Scientist: How does a binder grip a shallow, alanine-rich patch bordered by charged side chains? That is the problem posed by this site on a pentapeptide repeat-containing protein from an unclassified Acinetobacter.

The target sequence: MTQNHEIKNRWTGEVLFTCEIPEGMESGMIARHVAEAAIAADANLRDANLRGADLYDADLRDADLYDADLRDADLRGANLRGANLRGAN

The starting nanobody: QVQLQESGGGLVQAGGSLRLSCKASGIDFSKSVMTWYRQAPGKERELVALITDGGVTATVDSVKGRFTISRDNVQNTVYLEMNNLKPEDTAVYYCNAKEKGRRPQYWGQGTQVTVSS

A model of the two together, with the target as the first chain:
Amino acid sequence: MTQNHEIKNRWTGEVLFTCEIPEGMESGMIARHVAEAAIAADANLRDANLRGADLYDADLRDADLYDADLRDADLRGANLRGANLRGAN
Amino acid sequence: QVQLQESGGGLVQAGGSLRLSCKASGIDFSKSVMTWYRQAPGKERELVALITDGGVTATVDSVKGRFTISRDNVQNTVYLEMNNLKPEDTAVYYCNAKEKGRRPQYWGQGTQVTVSS
């Protein structure tokens, strides 16, 4: 069955974005697709907890990631053109 | 020449169902995020649902549980199945496409959905 996934605020745990993952998606692909869905939905990802996220090759163009927690995230090959990473770590 | 052609709109009574389709050409559909928007008279266009190239979906709360987005990468078509329709769902529904790694986004011309009470 599909499963829900959430992106949460790093400080408060508030849910910033929710989506459904199709059955059979490999676990290593989930974070990238969730992040891309949130950006396509124009979700507010300021302060997002993305610690340890596998964002390899992610399309993060124009994302607002101000103060996002990106510690230990894999951003190799990600497209960050126009993204706001101020305060992100 | 990118084309997004919506179809399946129409007049339906409240509680009814419709299935919208949007057939795409001129883009790499399998690498595109597909989104349905709607715009009611006098209101701003709003996102209804999206589906990523990997099949991840998101829907707005007002239609969650009633609308389902899906895609067929063989037919280059995205669908919106609308159940338990309400008069407030009345709007022009637009298909939108964004190819991964490319800057332009594309819009269809829209299909009218009218839900009578």
């Amino acid at each position: 069955m599909t499963q829900n996934h959430e992106i949460k605020n790093r400080w408060t745990g508030e849910v910033l974005f929710t989506c459904e993952i199709p059955e059979g998606m490999e676990s290593g692909m989930i974070a990238r697709h969730v992040a891309e869905a949130a950006i396509a939905a124009d979700a507010n990802l300021r302060d997002a907890n993305l610690r340890g996220a596998d964002l390899y090759d992610a399309d993060l163009r124009d994302a607002d990631l101000y103060d996002a927690d990106l510690r230990d995230a894999d951003l190799r090959g990600a497209n960050l053109r126009g993204a706001n990473l101020r305060g992100a770590n | 020449q990118v084309q997004l052609q919506e179809s399946g709109g129409g007049l339906v009574q409240a509680g009814g169902s419709l299935r919208l389709s949007c057939k795409a050409s001129g883009i790499d559909f399998s690498k595109s995020v597909m989104t349905w928007y709607r715009q009611a008279p006098g209101k701003e266009r709003e996102l209804v649902a999206l589906i990523t190239d990997g099949g991840v979906t998101a829907t707005v709360d007002s239609v969650k549980g009633r609308f389902t987005i899906s895609r067929d990468n063989v037919q280059n078509t995205v669908y919106l199945e609308m159940n338990n329709l309400k008069p407030e769902d009345t709007a022009v529904y637009y298909c939108n496409a964004k190819e991964k790694g490319r800057r332009p986004q594309y819009w269809g011309q829209g299909t009218q959905v009218t839900v009578s009470s």

Colleague: The structures and outcomes here are all computed, with no experimental confirmation. Numbering is sequential along each chain, not an antibody scheme. The binder's CDR2 lies against the target's helical Ala37, Ala40 and Ala41 and a neighbouring strand, while CDR3 reaches the charged border.

Scientist: The first round combines L50T, G55A and V56I. Good or bad for predicted binding?

Colleague: Very bad. Binder Leu50 covers all three target alanines, whereas Thr50 reaches only Ala41. Ile56 trades target Ile21 for Ala37, and Ala55 stays peripheral. Lost nonpolar cover may matter, but the mutations aren't separated. The starting design remains the parent, the one we build on.

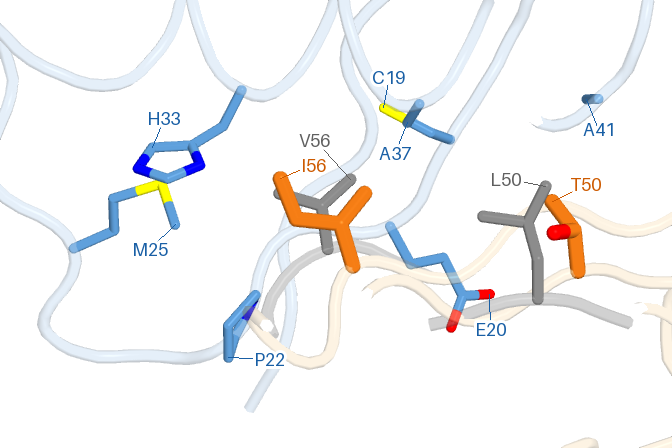
V56I and L50T near target Cys19, His33, Ala37 and Ala41, with old side chains gray, new ones orange and target residues blue. Throughout, dashed lines are the polar contacts of just the one model drawn; only those that persist from model to model count as bonds in the text.

Scientist: Tell me whether the D53R, A58L, R102Q variant gains or loses affinity.

Colleague: It loses predicted affinity. Binder Arg53 replaces Asp53's repulsion of target Glu36 with a salt bridge, but binder Lys100 loses its own bridge there, so the arginine may merely displace a partner. Gln102 gives up a backbone hydrogen bond to target Arg61, while Leu58 still meets target Phe17.

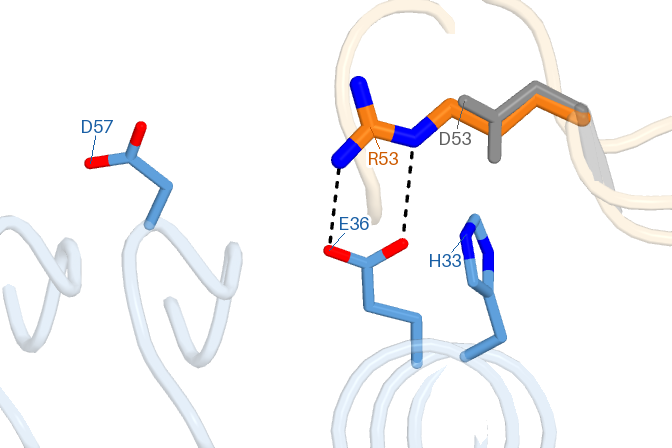
D53R with target His33, Glu36 and Asp57.

Scientist: Is G54A going to bind worse?

Colleague: No, better in the prediction, and it becomes the parent. The added methyl rests on target His33, which glycine only grazes, and binder Asp53 no longer sits close to target Glu36. Those changes apparently outweigh binder Leu50 leaving target Ala37 and binder Val56 leaving His33.

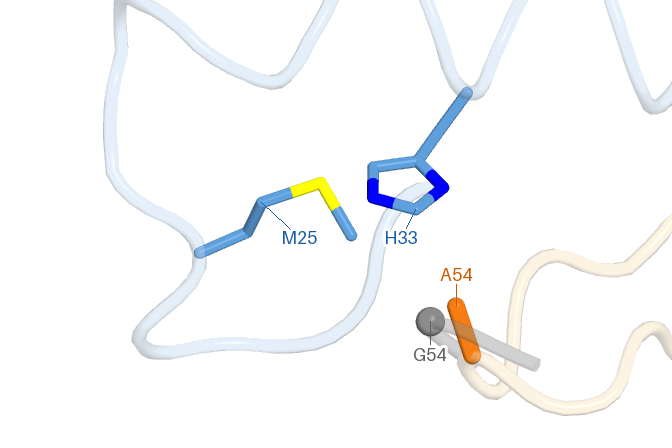
G54A with target Met25 and His33.

Scientist: What is the expected affinity change for L50I, G55A and R102S?

Colleague: None to speak of, so the parent stays. Binder Ile50 covers target Ala40 and Ala41 as leucine does, and Ser102 remains marginal. New packing of binder Ala55 against target Pro22, and Ala58 against target Cys19, brings no net benefit.

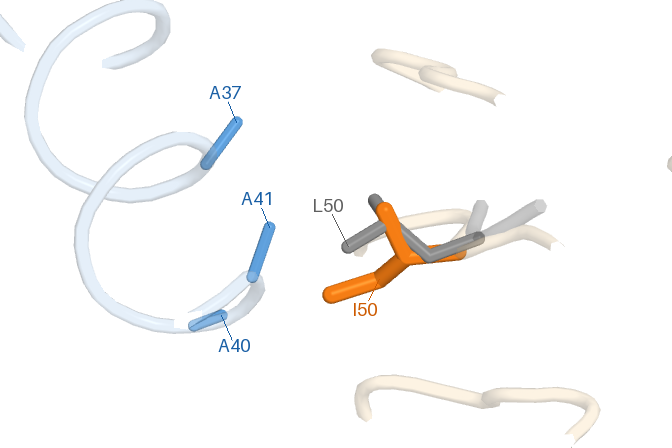
L50I with target Ala37, Ala40 and Ala41.

Scientist: Good or bad for binding: A54L, K98F and R102K?

Colleague: Very bad, as modelled. Binder Leu54 still meets target His33, Phe98 gains packing against target Ala40, and Lys102 only skims target Arg61, as before. These contacts don't explain the drop.

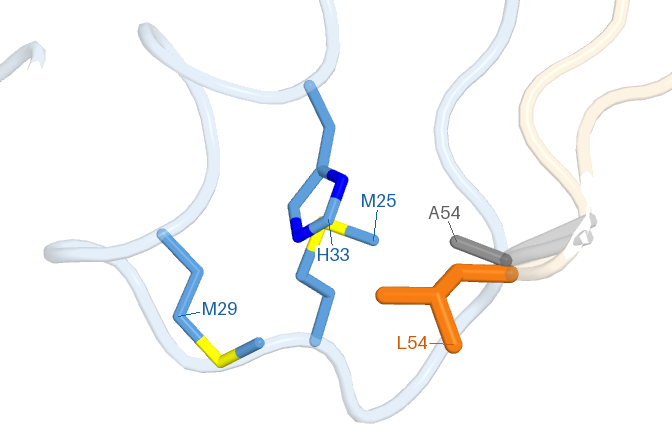
A54L with target Met25, Met29 and His33.

Scientist: Does the L50I, R102T, R103T variant gain or lose affinity?

Colleague: Neither; computed affinity is about unchanged, and the parent stays. Replacing binder Arg103 removes a salt bridge to target Asp62, but also repulsion from target Arg61 and Arg81, which may cancel out. Thr102's backbone bonds to target Arg61, and Ile50 again preserves leucine's contacts.

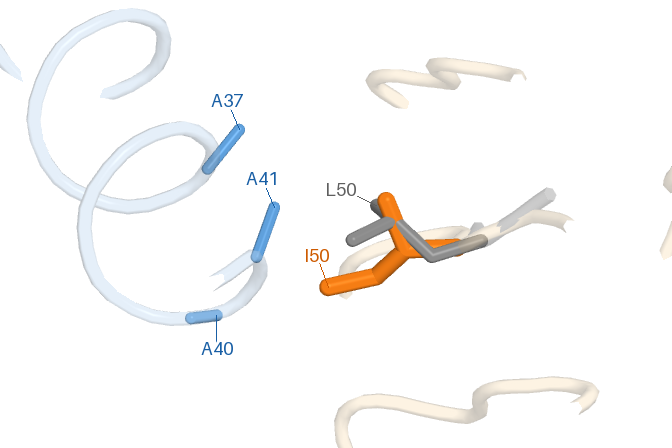
L50I beside target Ala37, Ala40 and Ala41.

Scientist: Will V33L, V56T and T57Y make it bind worse?

Colleague: Yes, predicted binding is far worse, with no reliable placement of the binder. In the parent, Val56 sits against target Cys19, Ile21 and Ala37, and Thr57 pairs backbones with target Glu20. Putting a hydroxyl into that greasy spot could be costly, though any of the three mutations might be responsible.

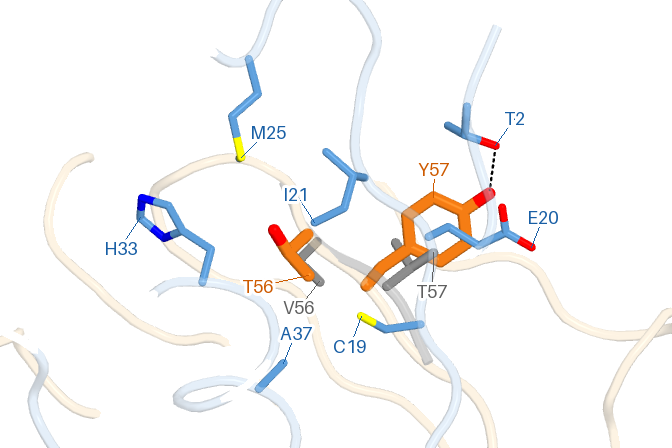
V56T and T57Y with target Cys19, Glu20, Ile21 and Ala37.

Scientist: What change is expected from A54L alone?

Colleague: A decrease in affinity. Binder Leu54 reaches target Met25 as well as His33, while binder Lys100 comes near the like-charged target Arg32. Since alanine beats both glycine and leucine, I infer that this spot suits a methyl but accommodates bulk poorly.

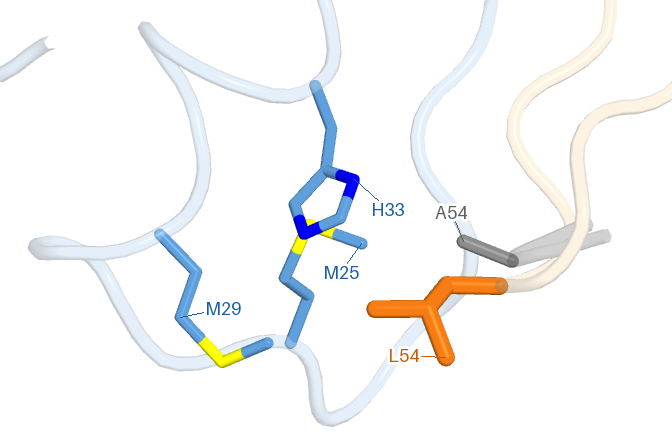
A54L beside target Met25, Met29 and His33.

Scientist: Are G55F, K100N and R102D good or bad together?

Colleague: Good for predicted binding, and all three enter the parent. Binder Phe55 lies against target Pro22, a favorable pairing of aromatic and proline rings. Asn100 forfeits the salt bridge to target Glu36, and Asp102 makes little contact. Binder Gly101 gains a backbone bond to target Arg61, and Arg103 switches its bridge from target Asp62 to Asp59. Ring packing or reduced positive charge near Arg61 could each help.

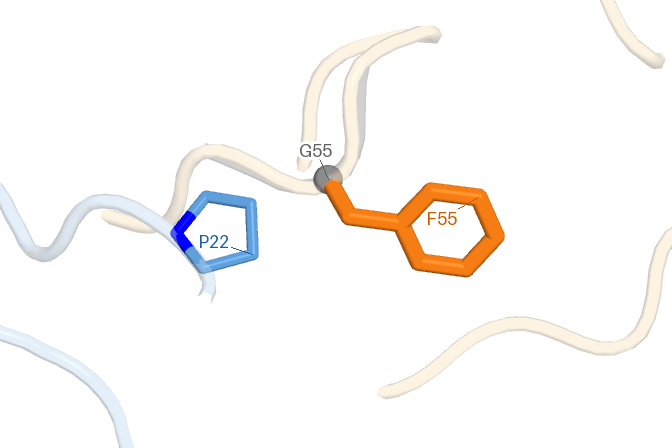
G55F with target Pro22.

Scientist: Tell me whether T52Q gains or loses affinity.

Colleague: It loses heavily in the prediction, and no dependable complex emerges. The parent's Thr52 sits against target Ala37, so a longer, polar glutamine probably cannot fit so near the helix.

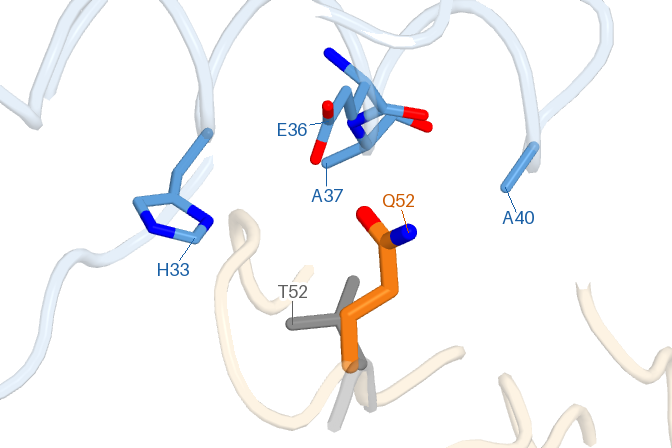
T52Q overlaid on the parent's pose, with target His33, Glu36, Ala37 and Ala40.

Scientist: Is the A54I, A58P, R103D variant going to bind worse?

Colleague: Yes, far worse as computed, and its position is uncertain. Each mutation is suspect. Binder Ile54 adds bulk beside target His33, Pro58 could distort the backbone along the target strand, and Asp103 puts an acid where arginine pairs with target Asp59.

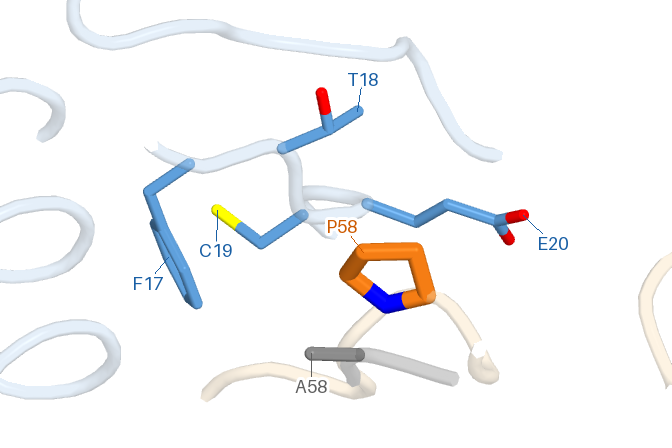
A58P overlaid on the parent's pose, with target Phe17, Thr18, Cys19 and Glu20.

Scientist: What is the expected affinity change for V33T, D53Y and A58V?

Colleague: Essentially none, so none is kept. Binder Tyr53 meets target His33 and hydrogen-bonds to Glu36, and binder Val56 gains target Ala37. Possibly offsetting that, Val58 loses target Cys19 and Arg103 loses its bridge to target Asp59. Binder Thr33 stays marginal.

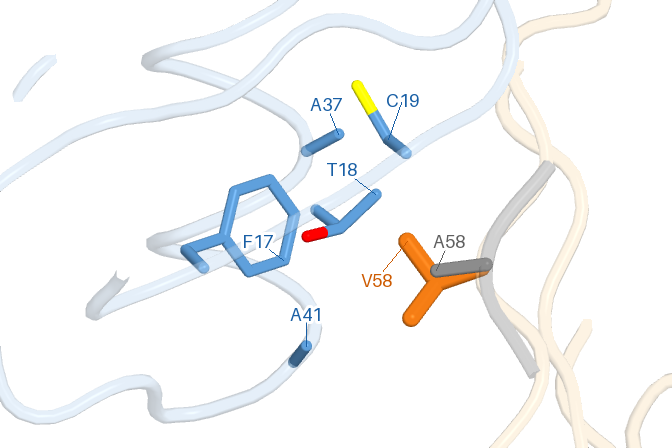
A58V with target Phe17, Cys19, Ala37 and Ala41.

Scientist: Good or bad for binding: F55V, K98G and R103I?

Colleague: Very bad, by prediction. Binder Val55 hardly reaches target Pro22, and Ile103 loses arginine's bridge to target Asp59 along with its hydrogen bond and packing at Arg61. Either loss could matter. Binder Lys98 has little contact to lose, though glycine there might loosen the loop.

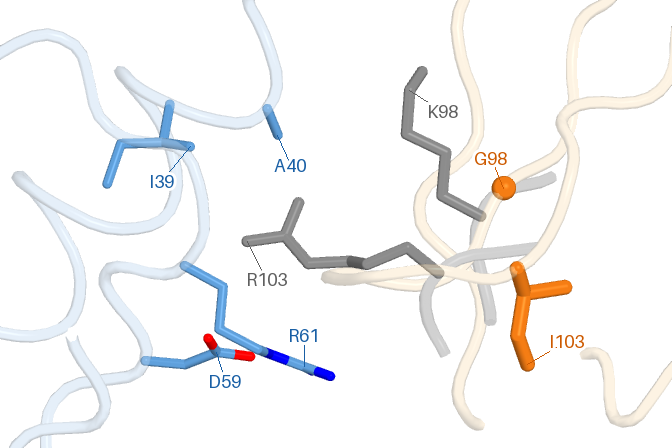
R103I and K98G with target Ile39, Ala40, Asp59 and Arg61.

Scientist: Does A58V by itself gain or lose affinity?

Colleague: Neither; modelled affinity holds about level, and the parent stays. Binder Val58 keeps target Phe17 but not Cys19, suggesting that the latter contact is dispensable at this position.

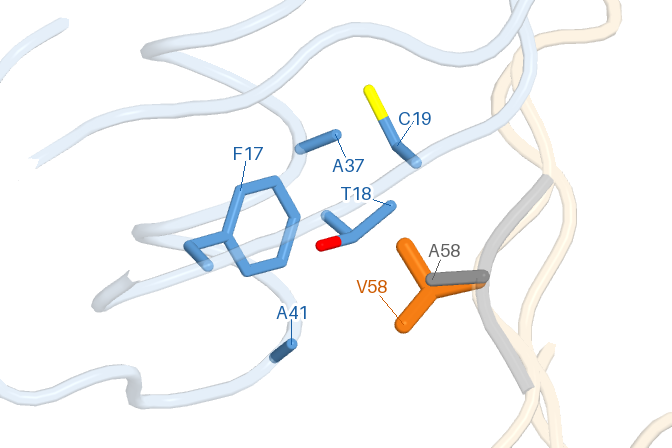
A58V beside target Phe17, Thr18 and Cys19.

Scientist: Will G101N bind worse?

Colleague: No, about equally in the prediction, so it isn't kept. The backbone hydrogen bond to target Arg61 passes from binder residue 101 to Asn100, so the loop seems able to compensate.

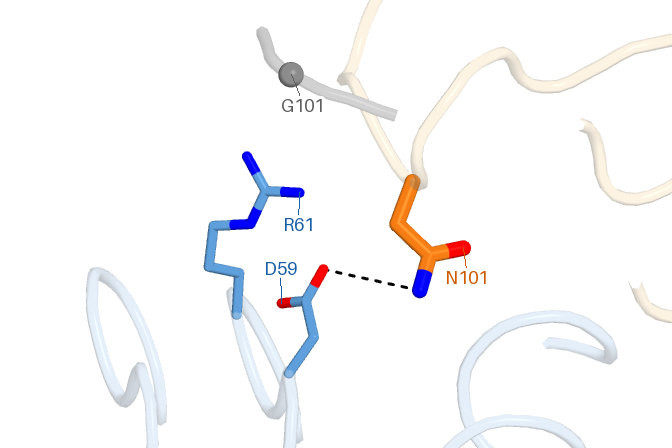
G101N with target Asp59 and Arg61, the parent overlaid on the new pose.

Scientist: What affinity change is expected from L50K, A54I and G101V?

Colleague: A large decrease, with no trustworthy bound arrangement. Binder Lys50 would put a charge against target Ala40 and Ala41, Ile54 may crowd target His33, and Val101 could restrict the loop. The causes can't be separated, and none of these is kept.

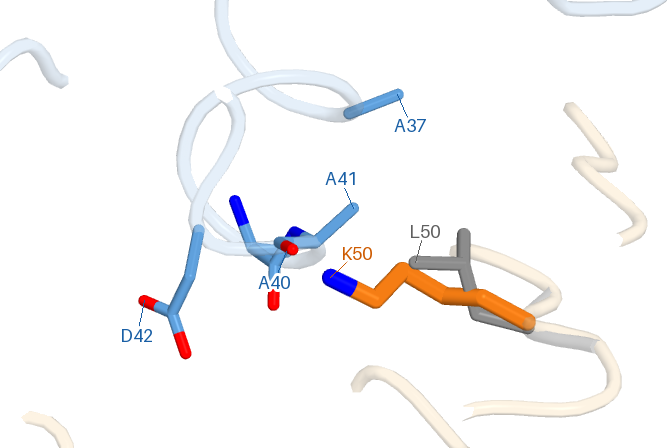
L50K overlaid on the parent's pose, with target Ala37, Ala40, Ala41 and Asp42.

Scientist: Good or bad for binding: D53Y, A58V and Q105G?

Colleague: Good in the prediction, and all three are carried forward. Binder Tyr53 hydrogen-bonds to target Glu36, Val58 keeps target Phe17, and Val56 gains target Ala37. Target Arg61 now forms a salt bridge with binder Asp102 and bonds to Asn100's backbone instead of Gly101's, while binder Arg103 leaves target Asp59 and Arg61. A58V alone is neutral, so it may simply be tolerated. Binder Gly105 has no lasting target contact but may let CDR3 resettle. That is tentative, because the neutral round containing D53Y and A58V also carries V33T.

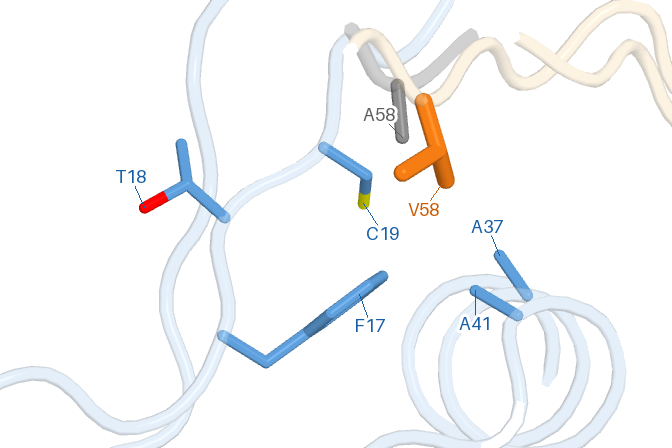
A58V with target Phe17, Cys19, Ala37 and Ala41.

Scientist: Does the L50F, Y53M, D102G variant gain or lose affinity?

Colleague: It loses much predicted affinity. Binder Phe50 covers all three target alanines, but Met53 loses the bond to target Glu36 and Gly102 the bridge to target Arg61. Binder Leu47 also leaves target Ala41, and Arg103 releases target Ile39 and Asp42. Extra cover apparently cannot make up for those losses.

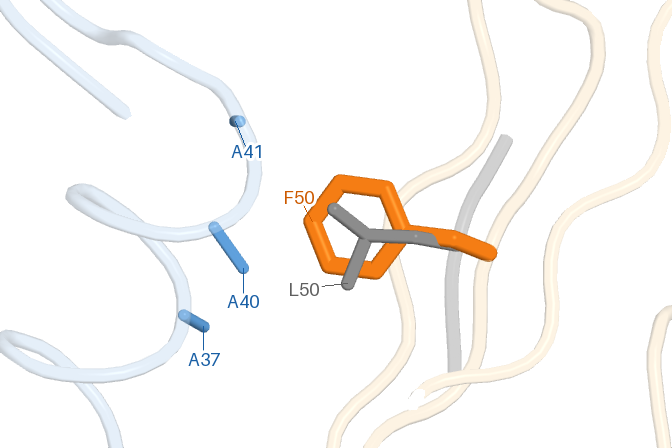
L50F with target Ala37, Ala40 and Ala41.

Scientist: Which design is best overall?

Colleague: The one carrying D53Y, G54A, G55F, A58V, K100N, R102D and Q105G, predicted to bind far better than the start, with a confidently modelled interface.

Its sequence: QVQLQESGGGLVQAGGSLRLSCKASGIDFSKSVMTWYRQAPGKERELVALITYAFVTVTVDSVKGRFTISRDNVQNTVYLEMNNLKPEDTAVYYCNAKENGDRPGYWGQGTQVTVSS

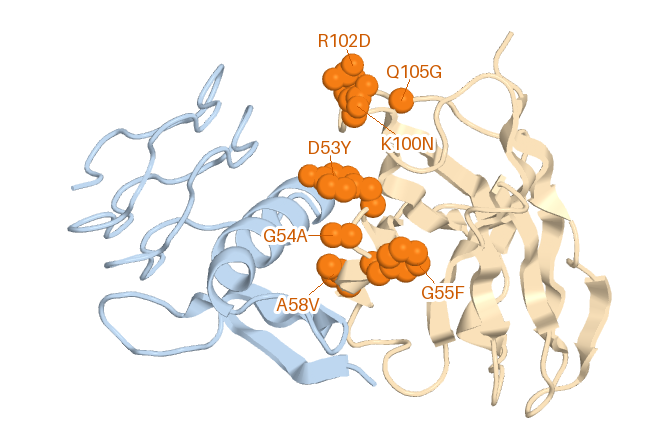
The whole final complex, target pale blue and binder pale orange, with side chains that differ from the start as orange spheres.

Scientist: What does this target want from a binder?

Colleague: The predictions favor a close nonpolar fit: binder Leu47 and Leu50 over target Ala41 and Ala40, compact Thr52 against target Ala37, and just a methyl at position 54 against target His33. Along the target strand, binder Phe55 meets Pro22, Val56 meets Cys19 and Ile21, Thr57 pairs backbones with Glu20, and alanine or valine at 58 meets Phe17.

At the border they favor matched polar partners, though none is tested alone: binder Tyr53 for target Glu36, Asp102 for target Arg61, and Arg103 for target Asp42 and the Ile39 backbone. They argue against enlarging binder positions 52 and 54 and, less certainly, against polar residues at 50 or 56 and proline at 58.